# Swaps in a minibinder against a DUF2922 protein

The target is a DUF2922 domain-containing protein from Bacillaceae.

Target sequence: MKTLTMQFLNESQKAVSLSIESPKDTLDAAAITAAMNALIASDVFTSSGGALVARKGAQIVERNVTEFTI

Starting binder: MRIFRDRRGRVRVRLTDADGRSVTFTITGDSPLERARNARAFFRRLRRRAKTPAARARLIRRYVRIFAALEEPPPQ

Structure prediction before any mutation:
């Protein structure tokens, strides 16, 4: 299971994140950056500390679980 | 649009545009209270920016297209 987390700074300079599951396998930094910039420009994603104003970072985390009967 | 908590307790938003295309994203926070605050802020802002159903539909379509560029289609 893969999760893309896009981290932003709000108007209060606090970190706010949005995540999606099942990001495309073909994503690169440019595609992620373009999407994050579009989200900032939309000015609708906001938090208790205000609207999103900057990108902070992004990561994809894959978590796999193997359970053993012992 | 639909808001729900998944089985892992995440607060998720599903947006569907007029063409039926859907995307899902998670509103994050360090606590259930912070997640709820962020979700309320999102909806309050959306209502302020899109006061008519037509304006809301246009804004939702814009977001669906942004997230669709990132998200793999739903599993088969």
């Amino acid at each position: 299971m893969k999760t893309l987390t896009m981290q932003f700074l709000n108007e209060s300079q606090k970190a706010v994140s949005l995540s999606i599951e099942s990001p495309k396998d073909t994503l690169d930094a440019a595609a992620i950056t373009a999407a994050m910039n579009a989200l900032i420009a939309s000015d609708v994603f906001t938090s208790s500390g205000g609207a999103l104003v900057a990108r902070k970072g992004a990561q994809i985390v894959e978590r796999n679980v193997t359970e053993f009967t012992i | 649009m639909r808001i729900f908590r998944d089985r892992r307790g995440r607060v998720r938003v599903r947006l569907t545009d007029a063409d039926g295309r859907s995307v899902t994203f998670t509103i994050t926070g360090d606590s259930p209270l912070e997640r709820a605050r962020n979700a309320r802020a999102f909806f309050r802002r959306l209502r302020r920016r899109a006061k008519t159903p037509a304006a809301r539909a246009r804004l939702i379509r814009r977001y669906v297209r942004i997230f669709a560029a990132l998200e793999e289609p739903p599993p088969q």

Every structure and binding effect described here is computed; none is measured.

## Step 1: R35H, L59P, E71M

With R35H, L59P and E71M, the binder is predicted to bind more tightly and becomes the template, the design that further swaps build on. Its loop residue E71 only grazes the target, whereas M71 rests against target I20, a plausible hydrophobic gain. P59 gives up leucine's contact with target V44, and position 35 has no stable contact before or after. No single swap can be credited.

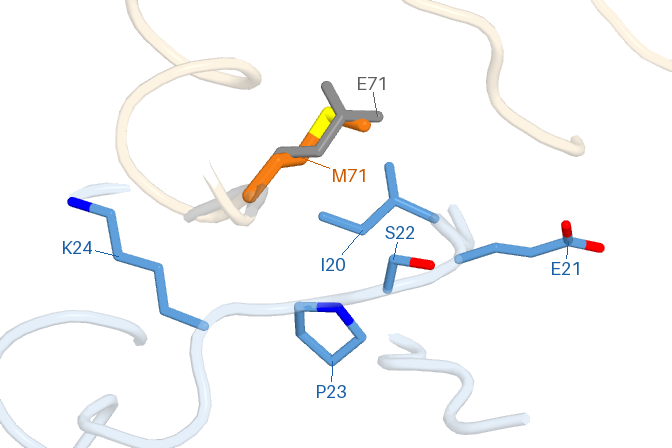
E71M beside target I20 to K24, with the old side chain gray, the new one orange and target residues blue. The close-ups each come from a single predicted structure, whose polar contacts are dashed; the text counts only contacts that most of the models share.

## Step 2: R12K, T26Y, D30Q, M71F

Computed binding drops sharply with R12K, T26Y, D30Q and M71F, so the template stays. Before the swaps, binder R12 forms a salt bridge with target E21, T26 pairs backbones with target S19, and M71 meets target I20. The variant cannot be placed reliably, leaving the cause unknown.

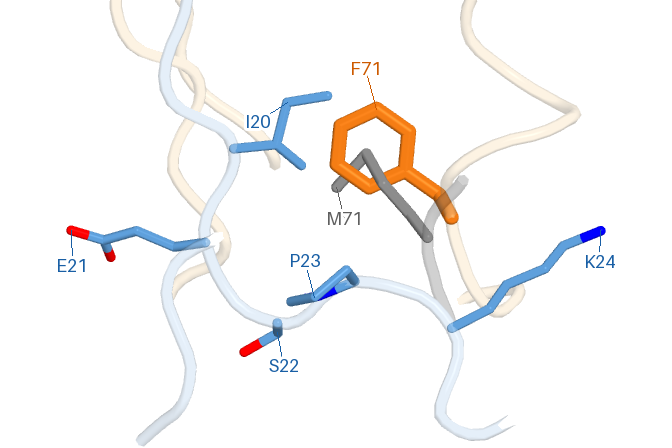
M71F next to target I20 to K24.

## Step 3: A41T, F42W, L70V

A41T, F42W and L70V leave computed binding about level and are not kept. In helix 2, V70 still reaches target L4, I20 and L27 but loses M6 and A35. In helix 1, T41 loses target T46 and S47, and W42 loses target F45. New contacts from binder D30 may compensate.

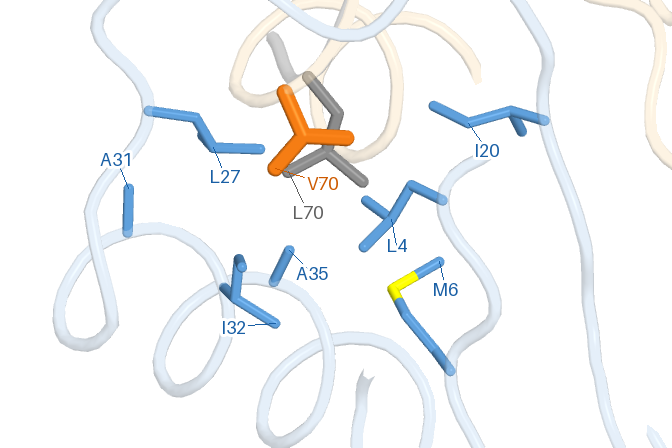
L70V among target L4, M6, I20, L27 and A35.

## Step 4: I27R

I27R is predicted to bind far more weakly and is dropped. Binder I27, in strand 3, lies against target L18 and F45. No dependable complex emerges with arginine, probably because a long, charged side chain suits this nonpolar patch poorly.

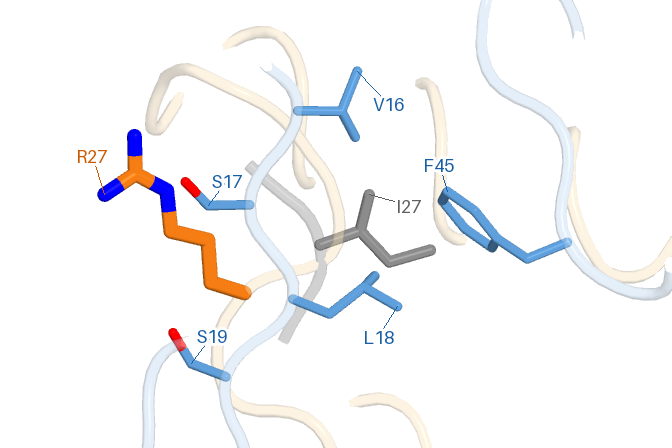
I27R near target V16 to S19 and F45.

## Step 5: L70A

L70A sends computed binding steeply down and is discarded. Binder L70 fills a hydrophobic pocket formed by target L4, M6, I20, L27 and A35. The variant has no trustworthy placement; alanine presumably leaves too much of the pocket empty.

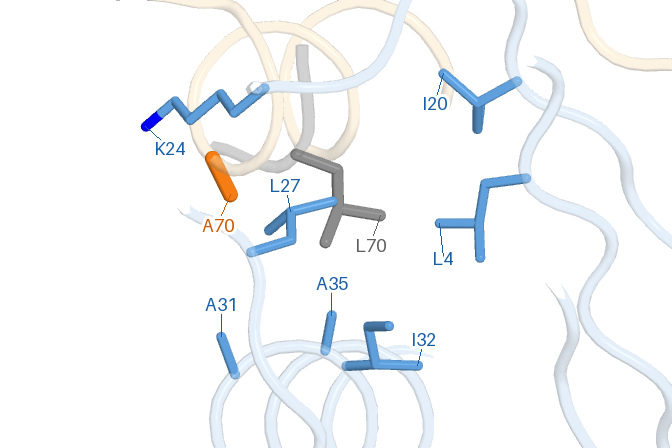
L70A facing target L4, I20, L27 and A35.

## Step 6: F25I

F25I makes little difference to predicted binding, and the template keeps phenylalanine. This strand 3 residue goes from touching target L18 and F45 to L18 alone, suggesting that its reach to F45 is dispensable here.

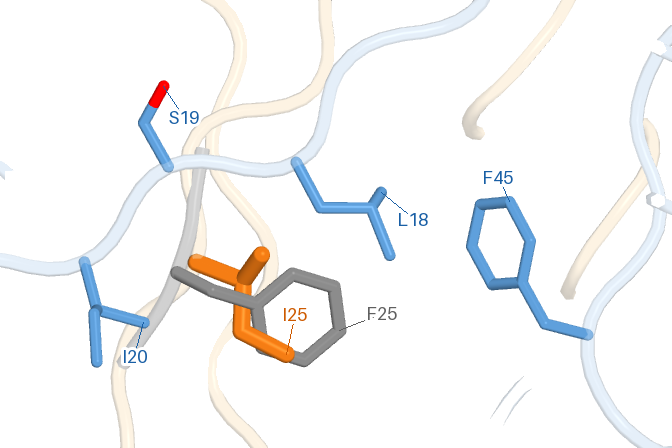
F25I with target L18, S19, I20 and F45.

## Step 7: Y63L

Computed binding holds steady with Y63L, which is not adopted. In helix 2, leucine retains contact with target V44 and F45 but loses L39, S42 and the tyrosine's hydrogen bonds. Those bonds appear to add little net benefit.

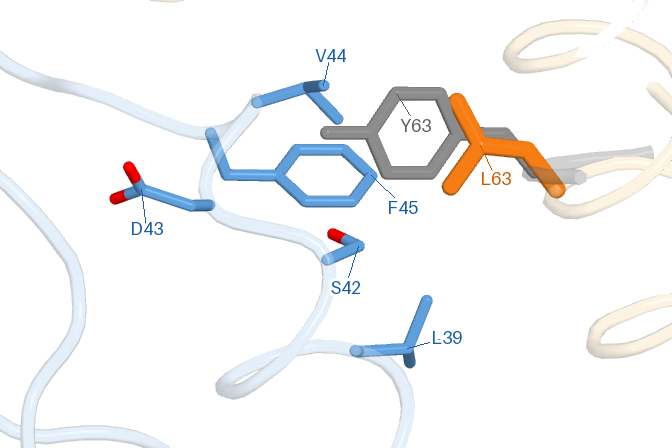
Y63L beside target L39 and S42 to F45.

## Step 8: F42Y

F42Y is predicted to bind more tightly and enters the template. The helix 1 ring keeps target V44 and releases F45. Elsewhere, binder D30 gains a hydrogen bond to target N10, packing against K14 and backbone pairing with A15. Step 3 produces the same gains without benefit, so they do not fully explain the improvement.

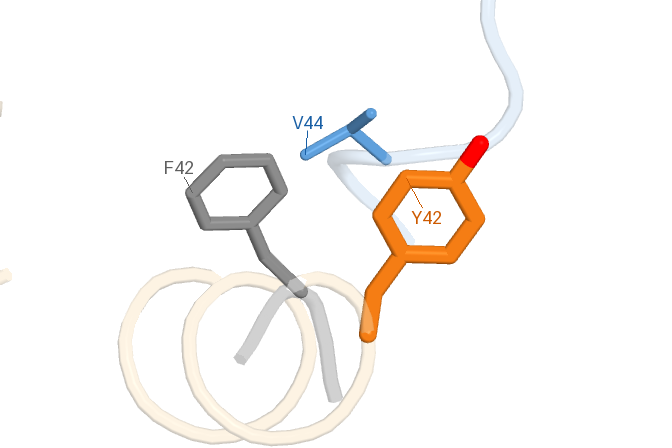
F42Y at target V44, with the old binder laid onto the new pose.

## Step 9: T26E, H35F, A39L

T26E, H35F and A39L leave predicted binding essentially unchanged and are set aside. Binder E26 preserves the backbone bond to target S19. In helix 1, F35 trades the hydrogen bonds that H35 now makes to target T46 and S47 for contact with L52, while binder L39 adds target V44. Gains and losses may cancel.

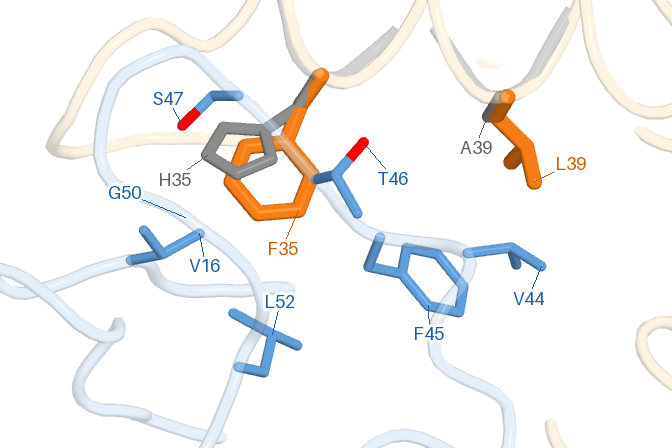
H35F and A39L near target V16, V44 to S47 and L52.

## Step 10: F25L, E34L, A39G, E72Y

Together, F25L, E34L, A39G and E72Y are predicted to bind much more weakly, and none is kept. No reliable complex shows why. Leucine cannot reproduce binder E34's side-chain hydrogen bonding to target S48, and glycine removes the methyl group facing target F45 while possibly loosening helix 1; either could contribute.

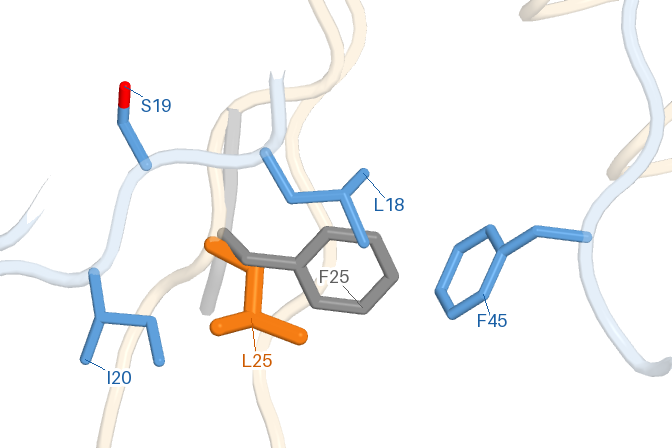
F25L alongside target L18 to I20 and F45.

## Step 11: N38Y, A39V, M71I

Computed binding is much the same after N38Y, A39V and M71I, so the template stands. Binder Y38 replaces hydrogen bonds to target T46 with packing, V39 adds target V44, and I71 still meets target I20. These sites seem to tolerate some variety.

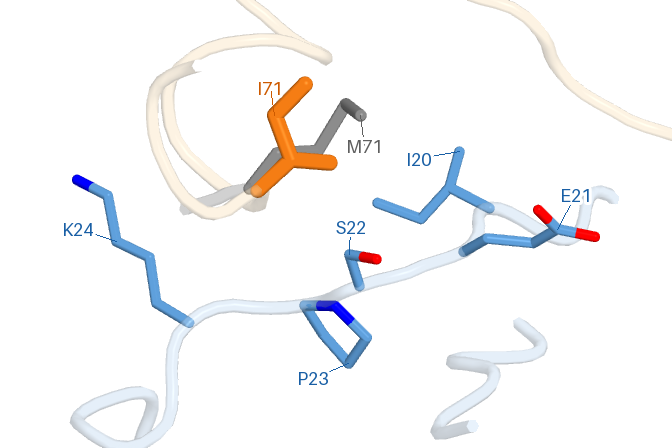
M71I by target I20 to K24.

## Step 12: L70E

With L70E, computed binding goes down, and leucine stays. Glutamate abandons the hydrophobic pocket, touching only target K24 and losing the backbone bond to it. The cost of burying a charge is a likely reason. Binder I66 also loses target A38 and L39.

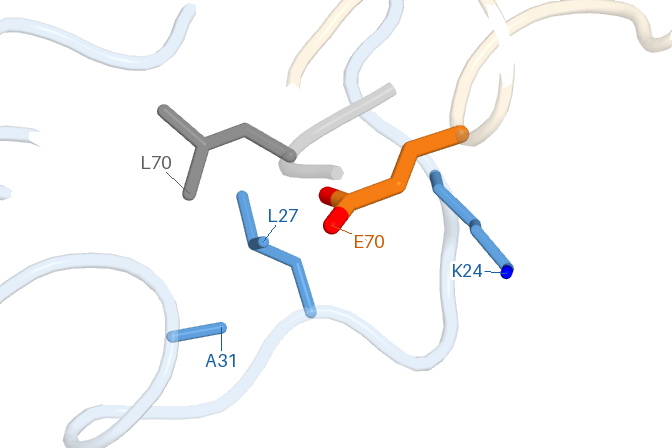
L70E near target K24, L27 and A31, with the old binder overlaid on the new pose.

## Step 13: Y63I

Y63I is predicted to bind far more tightly and joins the template. Tyrosine touches target S42 and V44; isoleucine keeps only V44, while binder R62 takes up target S42. A compact, branched side chain may let helix 2 settle better. The contacts explain neither the size of the gain nor why leucine is neutral on the earlier template.

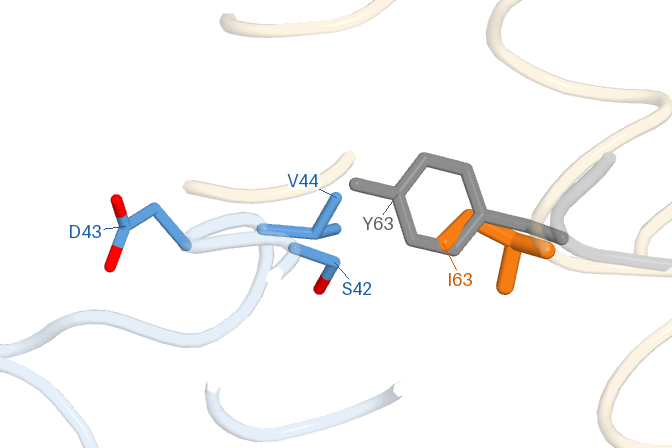
Y63I against target S42, D43 and V44.

## Step 14: M71L

M71L leaves computed binding about where it is and is not retained. Leucine meets target I20 as methionine and isoleucine do, so several aliphatic side chains appear adequate in this loop.

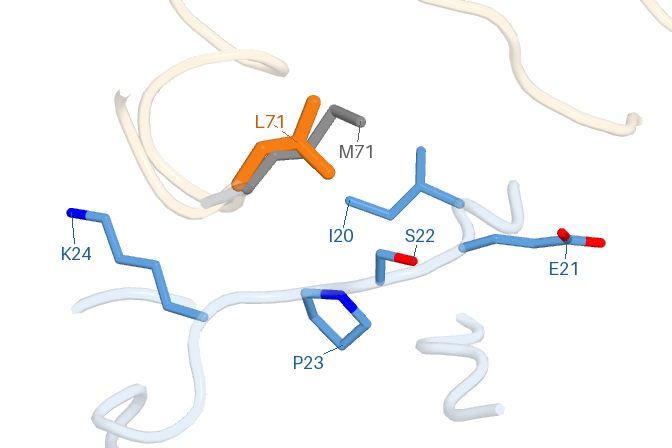
M71L with target I20 to K24.

## Step 15: R8K, F25I, L70Y

A large fall in computed binding follows R8K, F25I and L70Y, and all are dropped. Binder K8, like R8, sits near the similarly charged target R63, and I25 again loses target F45. Y70 occupies the pocket and adds target I32, but the following loop loses target I20, S22 and D25. Tyrosine's bulk may displace that loop, though its effect is not isolated.

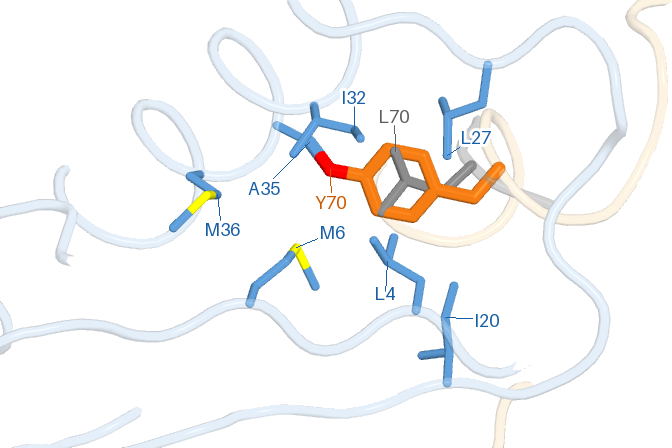
L70Y amid target L4, M6, I20, L27, I32 and A35.

## Step 16: F25I, F43L, L70Y

F25I, F43L and L70Y are also predicted to bind far more weakly, leaving the template unchanged. Here binder Y70 loses target L4, M6 and I20 and hydrogen-bonds to the backbone of target A31, while L43 loses target V44. A poor tyrosine fit is plausible, but both steps also share F25I, shown neutral only on an earlier template.

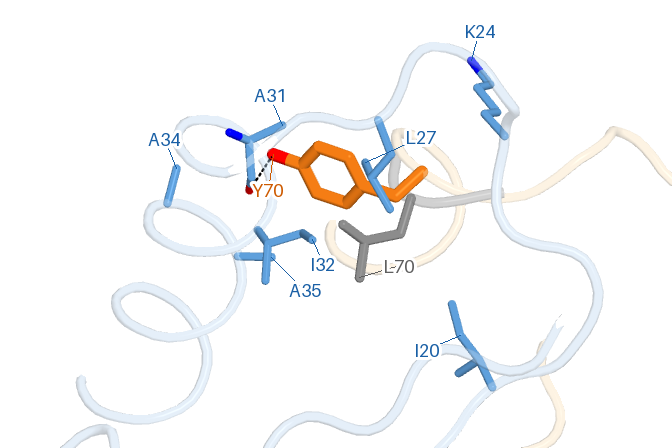
L70Y beside target I20, K24, L27, A31 and A35.

## Step 17: D30M

Computed binding goes far down with D30M, which is rejected. In the loop after strand 3, aspartate hydrogen-bonds to target N10, leans on K14 and pairs backbones with A15. Methionine merely brushes target V16, and binder H35 loses target V16, F45 and T46, suggesting that the loop helps seat helix 1.

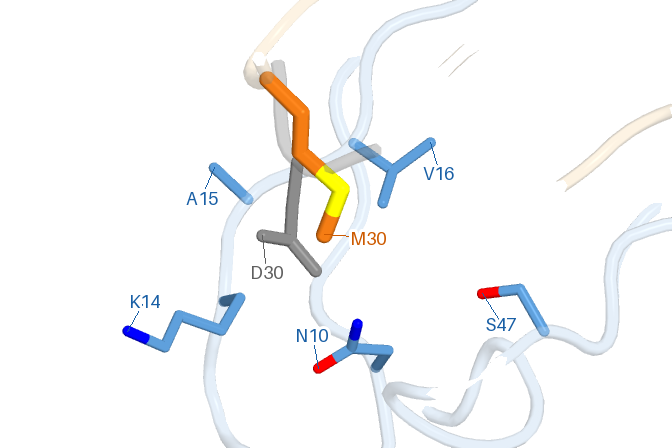
D30M near target N10, K14, A15, V16 and S47.

## Step 18: D30F, L46E, A68S, E72R

Computed binding goes up with D30F, L46E, A68S and E72R, and all pass into the template. Binder F30 keeps the backbone bond to target A15 and lies against K14, S47 and G49. R72 turns a like-charge encounter with target D25 into a salt bridge. Either could help; binder positions 46 and 68 have no lasting target contact before or after.

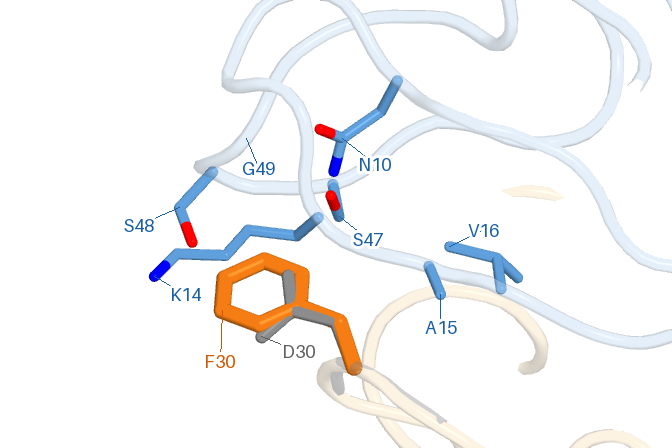
D30F among target N10, K14 to V16 and S47 to G49.

## Step 19: T24N, F30I, A69Y

The variant with T24N, F30I and A69Y is predicted to bind much more weakly and is not kept. Binder I30 retains only target S47, losing the A15 backbone bond as methionine does, which makes it a likely cause. However, Y69 adds target A31 and binder F67 loses target M6, so helix 2 may contribute. Binder position 24 remains peripheral.

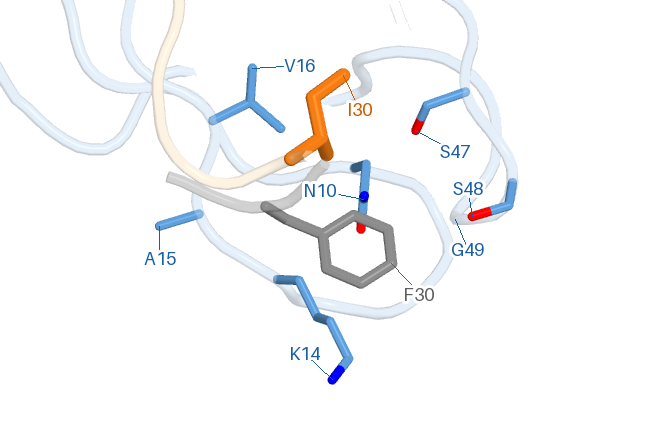
F30I next to target K14, A15 and S47 to G49.

## The resulting design

The step 18 template is the best overall and is predicted to bind far more tightly than the start. It carries D30F, R35H, F42Y, L46E, L59P, Y63I, A68S, E71M and E72R.

Final binder: MRIFRDRRGRVRVRLTDADGRSVTFTITGFSPLEHARNARAYFRRERRRAKTPAARARPIRRIVRIFSALMRPPPQ

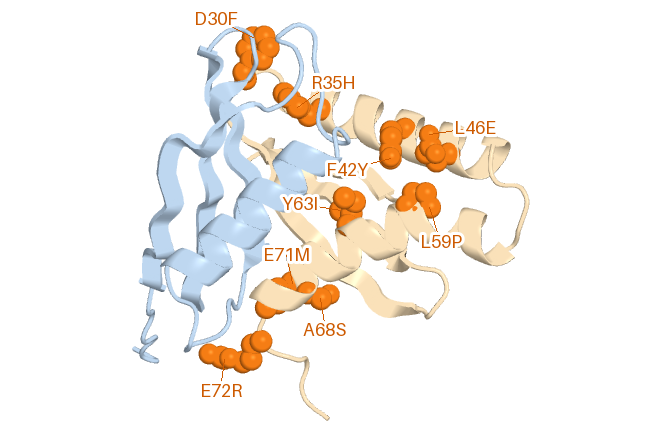
The final complex, with the target pale blue, the binder pale orange and side chains that differ from the start as orange spheres.

## What this target wants

The predictions favor leucine at binder position 70, in the pocket around target L4, M6, I20, L27 and A35. Valine is tolerated in one combination. Nearby, binder I66 and F67 extend the hydrophobic surface, an aliphatic residue at 71 covers target I20, and arginine at 72 complements target D25.

They also favor backbone pairing from binder positions 26, 28 and 30 to target S19, S17 and A15, with nonpolar side chains at 25 and 27 over target L18. Aspartate or phenylalanine at 30 can sustain that pairing. Against target V44, binder I63 and Y42 each raise computed binding as single swaps, while binder E34, H35 and N38 engage the target's T46 to S48 loop.

The swaps to avoid, by these predictions, are alanine or glutamate at binder 70, arginine at 27 and methionine at 30. Tyrosine at 70 and isoleucine at 30 are also suspect, though seen only in combinations.